The target is the energy transducer TonB from Taibaiella.

Target sequence: MKYLILILLFGVISPGLHAQQAIVANPVASVSEKERPQYPGGDAALKRYLCLNLRYPNKAIDQKIQGEVVVSFLIDEQGHISDIAATKGIGYGCDEEAIRVVKAMPKWQAGRLNGKPVKMTYNLPVVFELQEDGPEK

Starting nanobody, numbered sequentially along the chain: QVKLEESGGGLVQAGGSLRLSCAASGSTSRIYFMGWFRQAPGKEREFVADINWSDGETYYADSVKGRFTIYRDNYKNTVYLQMNSLKPEDTAVYYCNALRRFSPVEYWGQGTQVTVSS

Folding the sequences together gives this model.
Amino acid sequence: MKYLILILLFGVISPGLHAQQAIVANPVASVSEKERPQYPGGDAALKRYLCLNLRYPNKAIDQKIQGEVVVSFLIDEQGHISDIAATKGIGYGCDEEAIRVVKAMPKWQAGRLNGKPVKMTYNLPVVFELQEDGPEK
Amino acid sequence: QVKLEESGGGLVQAGGSLRLSCAASGSTSRIYFMGWFRQAPGKEREFVADINWSDGETYYADSVKGRFTIYRDNYKNTVYLQMNSLKPEDTAVYYCNALRRFSPVEYWGQGTQVTVSS
């Protein structure tokens, strides 16, 4: 959506609009274009990576712990990951496991601002959920 | 274990359509993804499309986006791949794939041949 024409008296404009249309002749619309970082192969590949590589800690199984760990990490202009931390955890080894899986990721595609690579923080929710028959080891 | 059975492949003219089906049986609880990969002769197997079983979200390879649609049957453990505007480059064996959460095992079907003649 690039026709958010800057006669935006209100500052923030609704995200994602299909809404609508442009101005005034939009002389040269100056739109900041920000692209978020991507795992190689995109969101589908990221979700498959987590599905295959995430292990349920035995402590968490034993205590029937479920929930979401949020891992924050920095992705630099070359796609390298650093500053990995669980910013929201559930304990019982789950936080450490979520961090381990992020540390083992390949290089990402860097985020971009106006077409140029920039450092960006990514916040990844990692969900631990038990089934009746339990996870396989 | 999960067993996957594909059907619906065949020979079709360029520009035509086919619908592939994949039925899952066995230990199908907690299937997280079901989807399709393909392998053309002399090439590596490549991702085609995937559907997340829990939220219904779909994902497509760029080469098929806009032409192929993956969807699930609400009453069966079955996914479909509707393939429209087929090109000779789509000729391949198409494999169904399934993943369960917290399991390192990928489940694969035997494959179904799709041949698109020019």
């Amino acid at each position: 959506m690039k026709y958010l024409i800057l006669i935006l008296l209100f500052g923030v404009i609704s995200p994602g609009l299909h809404a609508q249309q442009a101005i005034v002749a939009n002389p040269v619309a100056s739109v900041s274009e920000k692209e978020r970082p991507q795992y190689p192969g995109g969101d589908a590949a990221l979700k498959r990576y987590l599905c295959l590589n995430l292990r349920y800690p035995n402590k968490a199984i034993d205590q029937k712990i479920q929930g979401e760990v949020v891992v924050s990490f920095l992705i630099d202009e070359q796609g390298h990951i650093s500053d990995i931390a669980a910013t929201k955890g559930i304990g019982y080894g789950c936080d450490e496991e979520a961090i381990r899986v992020v540390k083992a990721m390949p290089k990402w595609q860097a985020g971009r601002l106006n077409g140029k690579p920039v450092k960006m923080t990514y916040n990844l929710p990692v969900v631990f959920e038990l089934q009746e028959d339990g996870p396989e080891k | 274990q999960v067993k996957l059975e594909e059907s619906g492949g065949g020979l079709v003219q360029a520009g035509g359509s086919l619908r592939l089906s994949c039925a899952a049986s066995g230990s199908t609880s907690r299937i997280y993804f079901m989807g399709w990969f393909r392998q053309a002769p002399g090439k590596e197997r490549e991702f085609v499309a995937d559907i997340n079983w829990s939220d219904g979200e779909t994902y497509y390879a760029d080469s098929v986006k806009g032409r192929f649609t993956i969807y699930r049957d609400n009453y069966k453990n079955t996914v479909y791949l509707q393939m429209n505007s087929l090109k000779p480059e789509d000729t391949a064996v198409y494999y169904c794939n399934a993943l369960r959460r917290f399991s390192p095992v990928e489940y694969w079907g035997q494959g179904t041949q799709v041949t698109v003649s020019s």

The structures and effects below are computed predictions, plausible but never checked by measurement.

Trial 1 makes the substitution S103G in the binder's CDR3, and it probably leaves the binder holding the target far less tightly than the starting design does. The serine hydrogen bonds to target E136, near the end of the chain. With glycine, the model cannot place the binder reliably. Losing the hydroxyl and loosening the loop could both contribute.

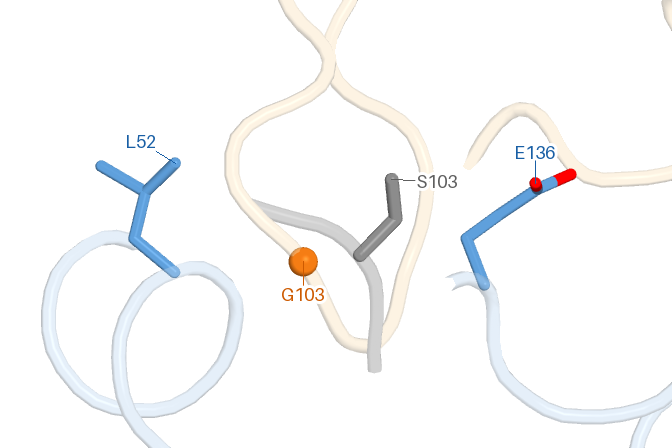
S103G beside target L52 and E136, with the old side chain gray, the new one orange and target residues blue. Throughout, dashed lines are the polar contacts of just the one model drawn; the description keeps to bonds found in a majority of the models.

Trial 2 tries S103D, and predicted binding drops. Aspartate puts a negative charge where serine hydrogen bonds to the negatively charged target E136. Repulsion is a reasonable guess, although the variant's position on the target is too uncertain to show it.

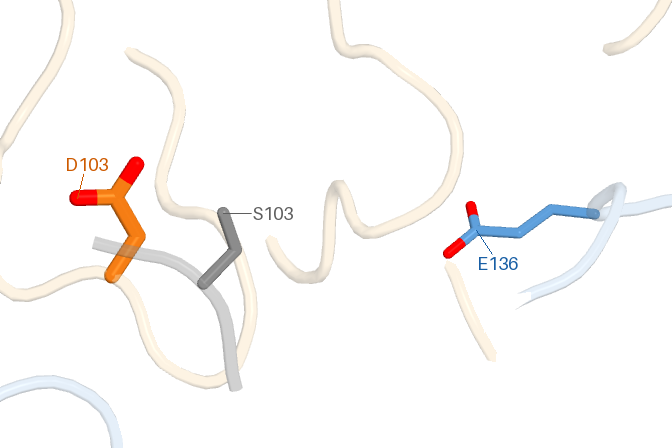
S103D with target E136.

Trial 3 is Y107R, at the end of CDR3, and its expected consequence for complex formation is a loss. The tyrosine has no consistent contact with the target, and the arginine variant gives no dependable arrangement, so the contacts don't explain this result.

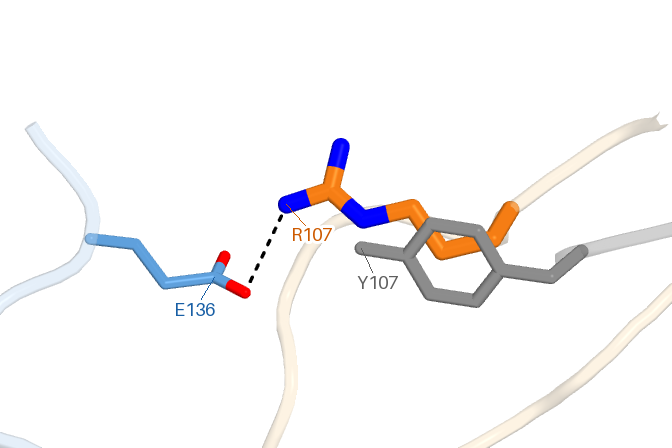
Y107R and target E136.

In trial 4, what P104I does to predicted binding is weaken it greatly. This CDR3 proline only grazes target L52. Isoleucine might seem a good partner for a leucine, but the modelled complex becomes uncertain. Proline restricts the backbone, so its value may lie in shaping the loop.

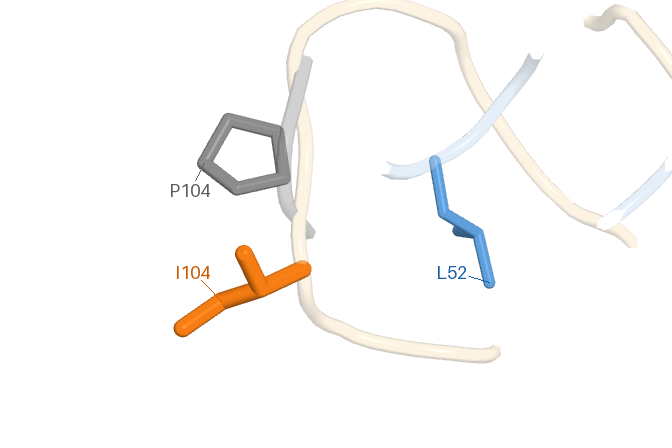
P104I next to target L52.

Trial 5, P104S, probably leaves the binder attached less tightly. The light contact with target L52 again gives way to an unreliable placement. Since a small polar residue and a larger hydrophobic one both fall short, the proline ring itself seems to matter.

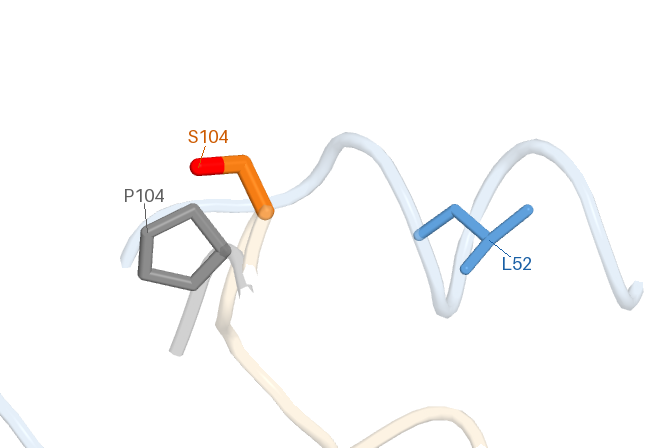
P104S next to target L52.

Given E106F in trial 6, computed binding falls. This CDR3 glutamate forms a salt bridge with target R48 and rests against L52, both in a helix. Phenylalanine could in principle cover the leucine, but it cannot supply the opposite charge to the arginine, a likely reason the model finds no convincing fit.

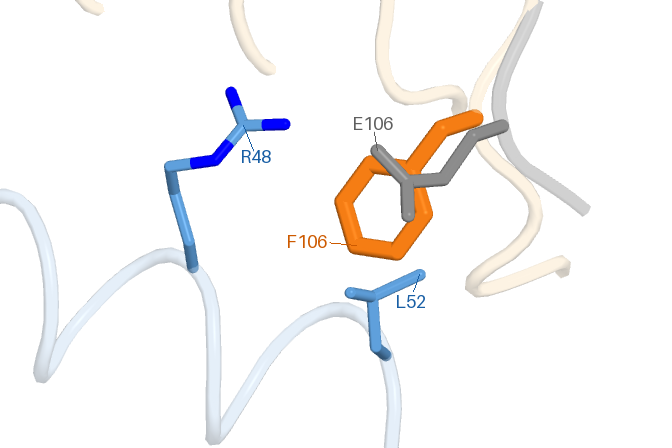
E106F laid onto the earlier design's pose, with target R48 and L52.

Trial 7 brings S103M, and the predicted result for the complex is a large loss. Methionine cannot reproduce serine's hydrogen bond to target E136, and the binder's placement is unresolved. Glycine, aspartate and methionine all lack the hydroxyl, which suggests that this position suits a small, neutral hydrogen bond donor.

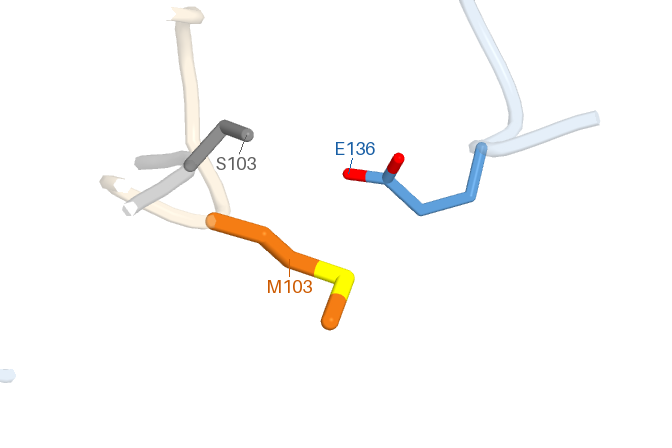
S103M with target E136.

In trial 8, R100M is expected to weaken binding sharply. This CDR3 arginine forms a salt bridge with target E136, while the methionine variant has no trustworthy placement. Methionine keeps much of the length but none of the charge, and the target's tail, with D133 and E136, is acidic. The positive charge is plausibly what counts.

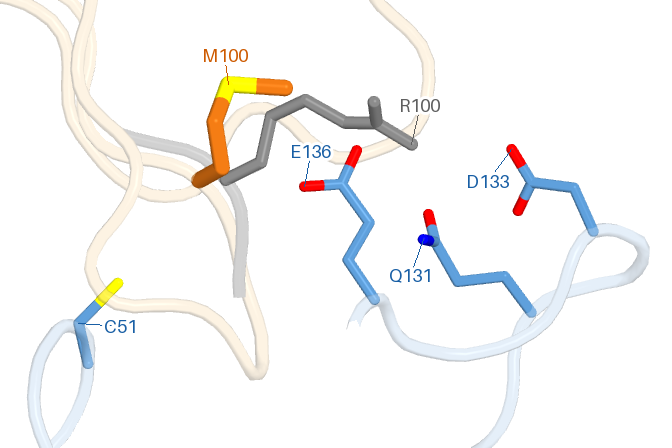
R100M laid onto the earlier design's pose, with target C51, Q131, D133 and E136.

Trial 9 combines T28I and G35A in CDR1, which together probably make the binder grip the target more tightly. Position 28 makes no regular target contact as either residue. G35 has none either, whereas the alanine's methyl just reaches target R48. Elsewhere, binder F102 gains a backbone-to-backbone hydrogen bond with target C51, and binder D50 loses its salt bridge to R48. The binder may be seating a little differently on the helix, but neither substitution is tested alone, so the credit is shared. Both carry forward in the new running best.

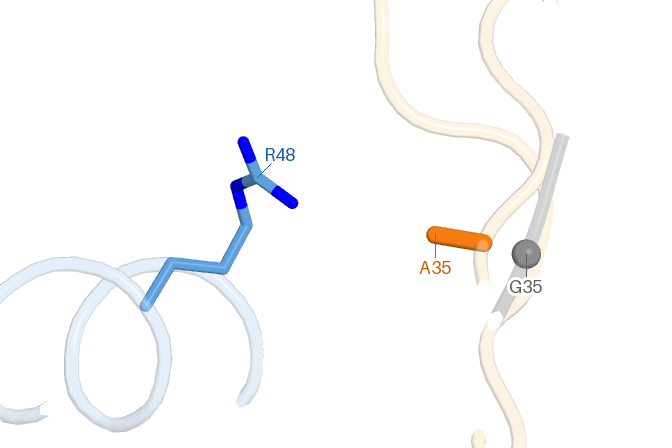
G35A beside target R48.

With Y59F in CDR2 and R101F in CDR3, trial 10 sees predicted binding plunge relative to that running best. Binder Y59 lies against target D43 and A44, and R101 hydrogen bonds to the backbone of V127, in a strand. The variant cannot be positioned with confidence. It loses both a hydroxyl and a charged hydrogen bond donor, and this trial cannot separate their effects.

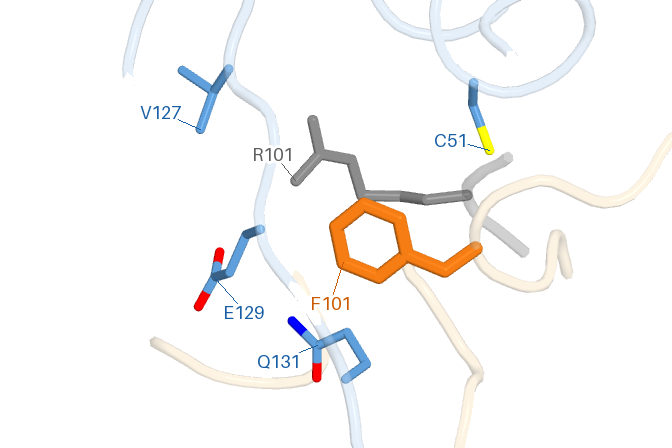
R101F with target C51, V127, E129 and Q131.

Trial 11 tests Y59N, and the modelled effect on complex formation is about nil. Where tyrosine sits against target D43 and A44, the shorter asparagine only brushes A44 and K47. The aromatic ring therefore looks dispensable here. With nothing gained, the running best keeps its tyrosine.

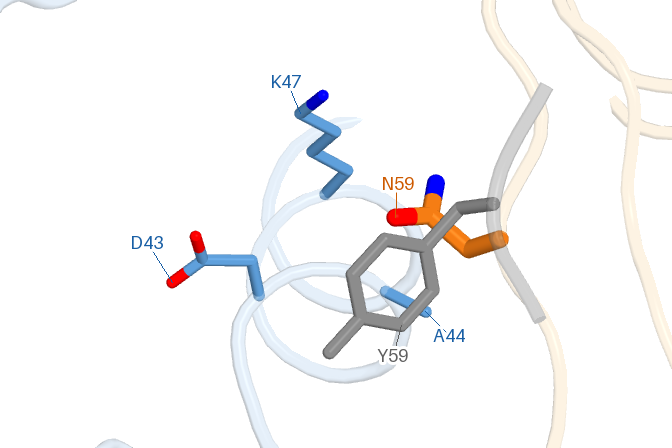
Y59N with target D43, A44 and K47.

In trial 12, R101Y on its own is predicted to weaken binding severely. The arginine's hydrogen bond to the backbone of target V127 is replaced by an ill-defined complex. A rigid, neutral ring is presumably a poor substitute for a flexible, positive donor near the acidic target E129. The same reasoning could account for trial 10, although Y59F remains untested alone.

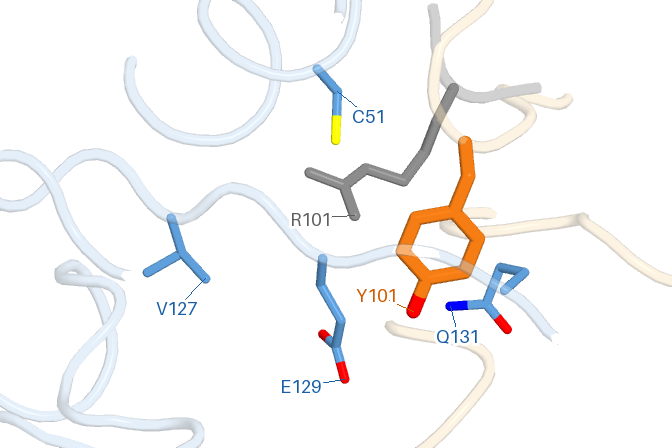
R101Y with target C51, V127, E129 and Q131.

Trial 13, Y59L, likely leaves the binder more tightly bound. Leucine lies against target D43 and A44, just as tyrosine does. Meanwhile, binder R101 comes into contact with target C51 and binder Y32 loses its contact there. A compact hydrophobic side chain may fit A44's methyl group better than the bulky tyrosine or the polar asparagine, though the contacts alone don't establish that. Y59L joins the running best.

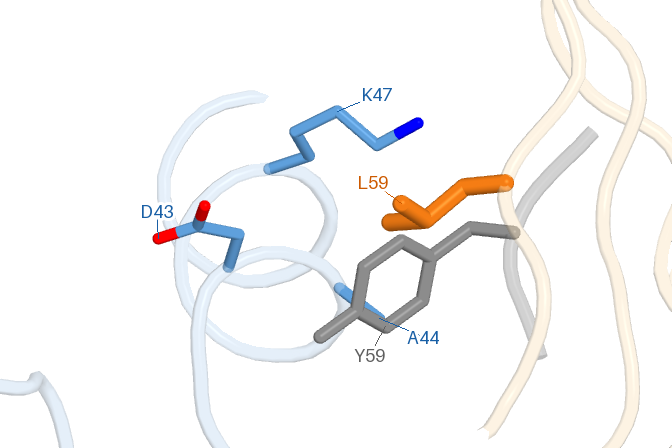
Y59L with target D43, A44 and K47.

Given F102N in trial 14, expected binding drops steeply. This CDR3 phenylalanine nestles against target L54, R55, Y56 and F128, and its backbone hydrogen bonds to C51. Asparagine keeps no lasting contact with the target, not even the backbone bond. Binder Y32 also takes over the C51 contact from R101. The ring appears to anchor the loop in a largely hydrophobic patch that a small amide cannot fill.

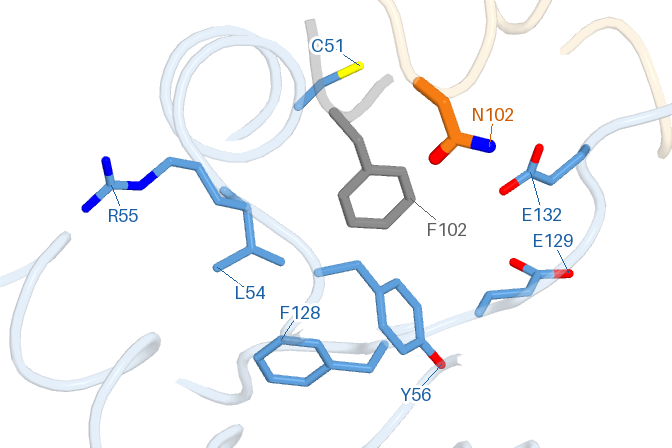
F102N among target C51, L54, R55, Y56, F128, E129 and E132.

Trial 15 is N52I in CDR2, and its predicted consequence for the complex is a gain. The asparagine has no persistent target contact, while isoleucine lightly meets target K47, perhaps along the lysine's hydrocarbon stem. The surroundings of target C51 change too: binder Y32 regains contact, L99 and R101 lose it, and S103 adds a backbone-to-backbone hydrogen bond. The benefit may owe as much to this resettling as to the isoleucine's own contact. N52I is kept.

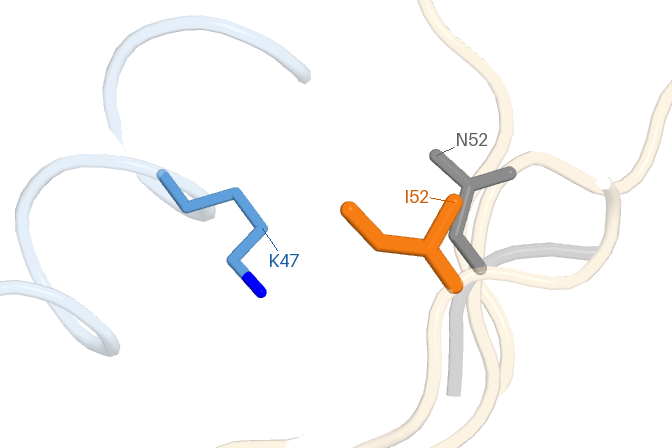
N52I beside target K47.

The best design overall carries T28I, G35A, N52I and Y59L. It is predicted to bind far better than the start, and its interface is modelled with confidence.

Final sequence: QVKLEESGGGLVQAGGSLRLSCAASGSISRIYFMAWFRQAPGKEREFVADIIWSDGETLYADSVKGRFTIYRDNYKNTVYLQMNSLKPEDTAVYYCNALRRFSPVEYWGQGTQVTVSS

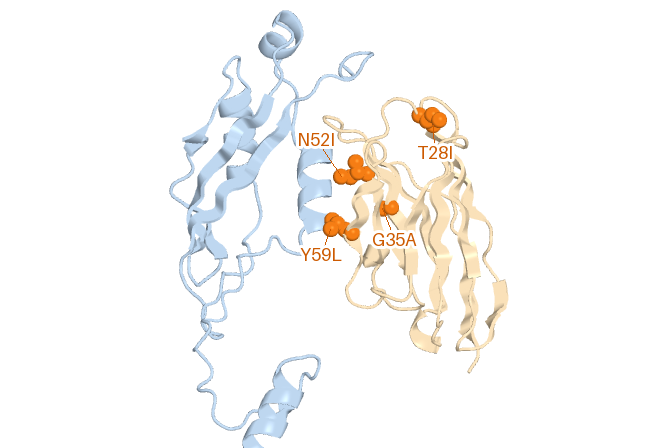
The whole final complex, with the target pale blue, the binder pale orange and side chains that differ from the start as orange spheres.

The predictions favor a binder that meets this target's helical surface with both acidic and hydrophobic side chains. In the final design, binder E106 pairs with target R48 and binder D50 with target K47, while binder N97 hydrogen bonds to R48. Binder Y32, F33, F37 and L99 cover the stretch from K47 to L52, and binder F47 joins L59 at target A44. Of these positions, only 59 and 106 are varied, so the others are supported by their modelled contacts alone. Leucine does best of the residues tried at 59, isoleucine is preferred to asparagine at 52, and I28 and A35 are supported only as a pair.

In CDR3, the predictions favor a large hydrophobic ring at 102 for the target's L54, R55, Y56 and F128 patch, with the backbones of 102 and 103 hydrogen bonded to target C51. They also favor arginine at 100 and 101, serine at 103 and proline at 104. Binder R101 ends up in a salt bridge with target E129. The early contacts of R100 and S103 with target E136 are absent from the final model, so those residues may matter for more than that pairing.

What to avoid, by these predictions, is trading the charges at 100, 101 or 106 for hydrophobic or aromatic bulk, putting a small polar residue at 102, or disturbing S103 and P104. Even Y107, with no consistent target contact, fares worse as arginine. Every CDR3 substitution tried lowers predicted binding, and the gains come from modest hydrophobic changes in CDR1 and CDR2.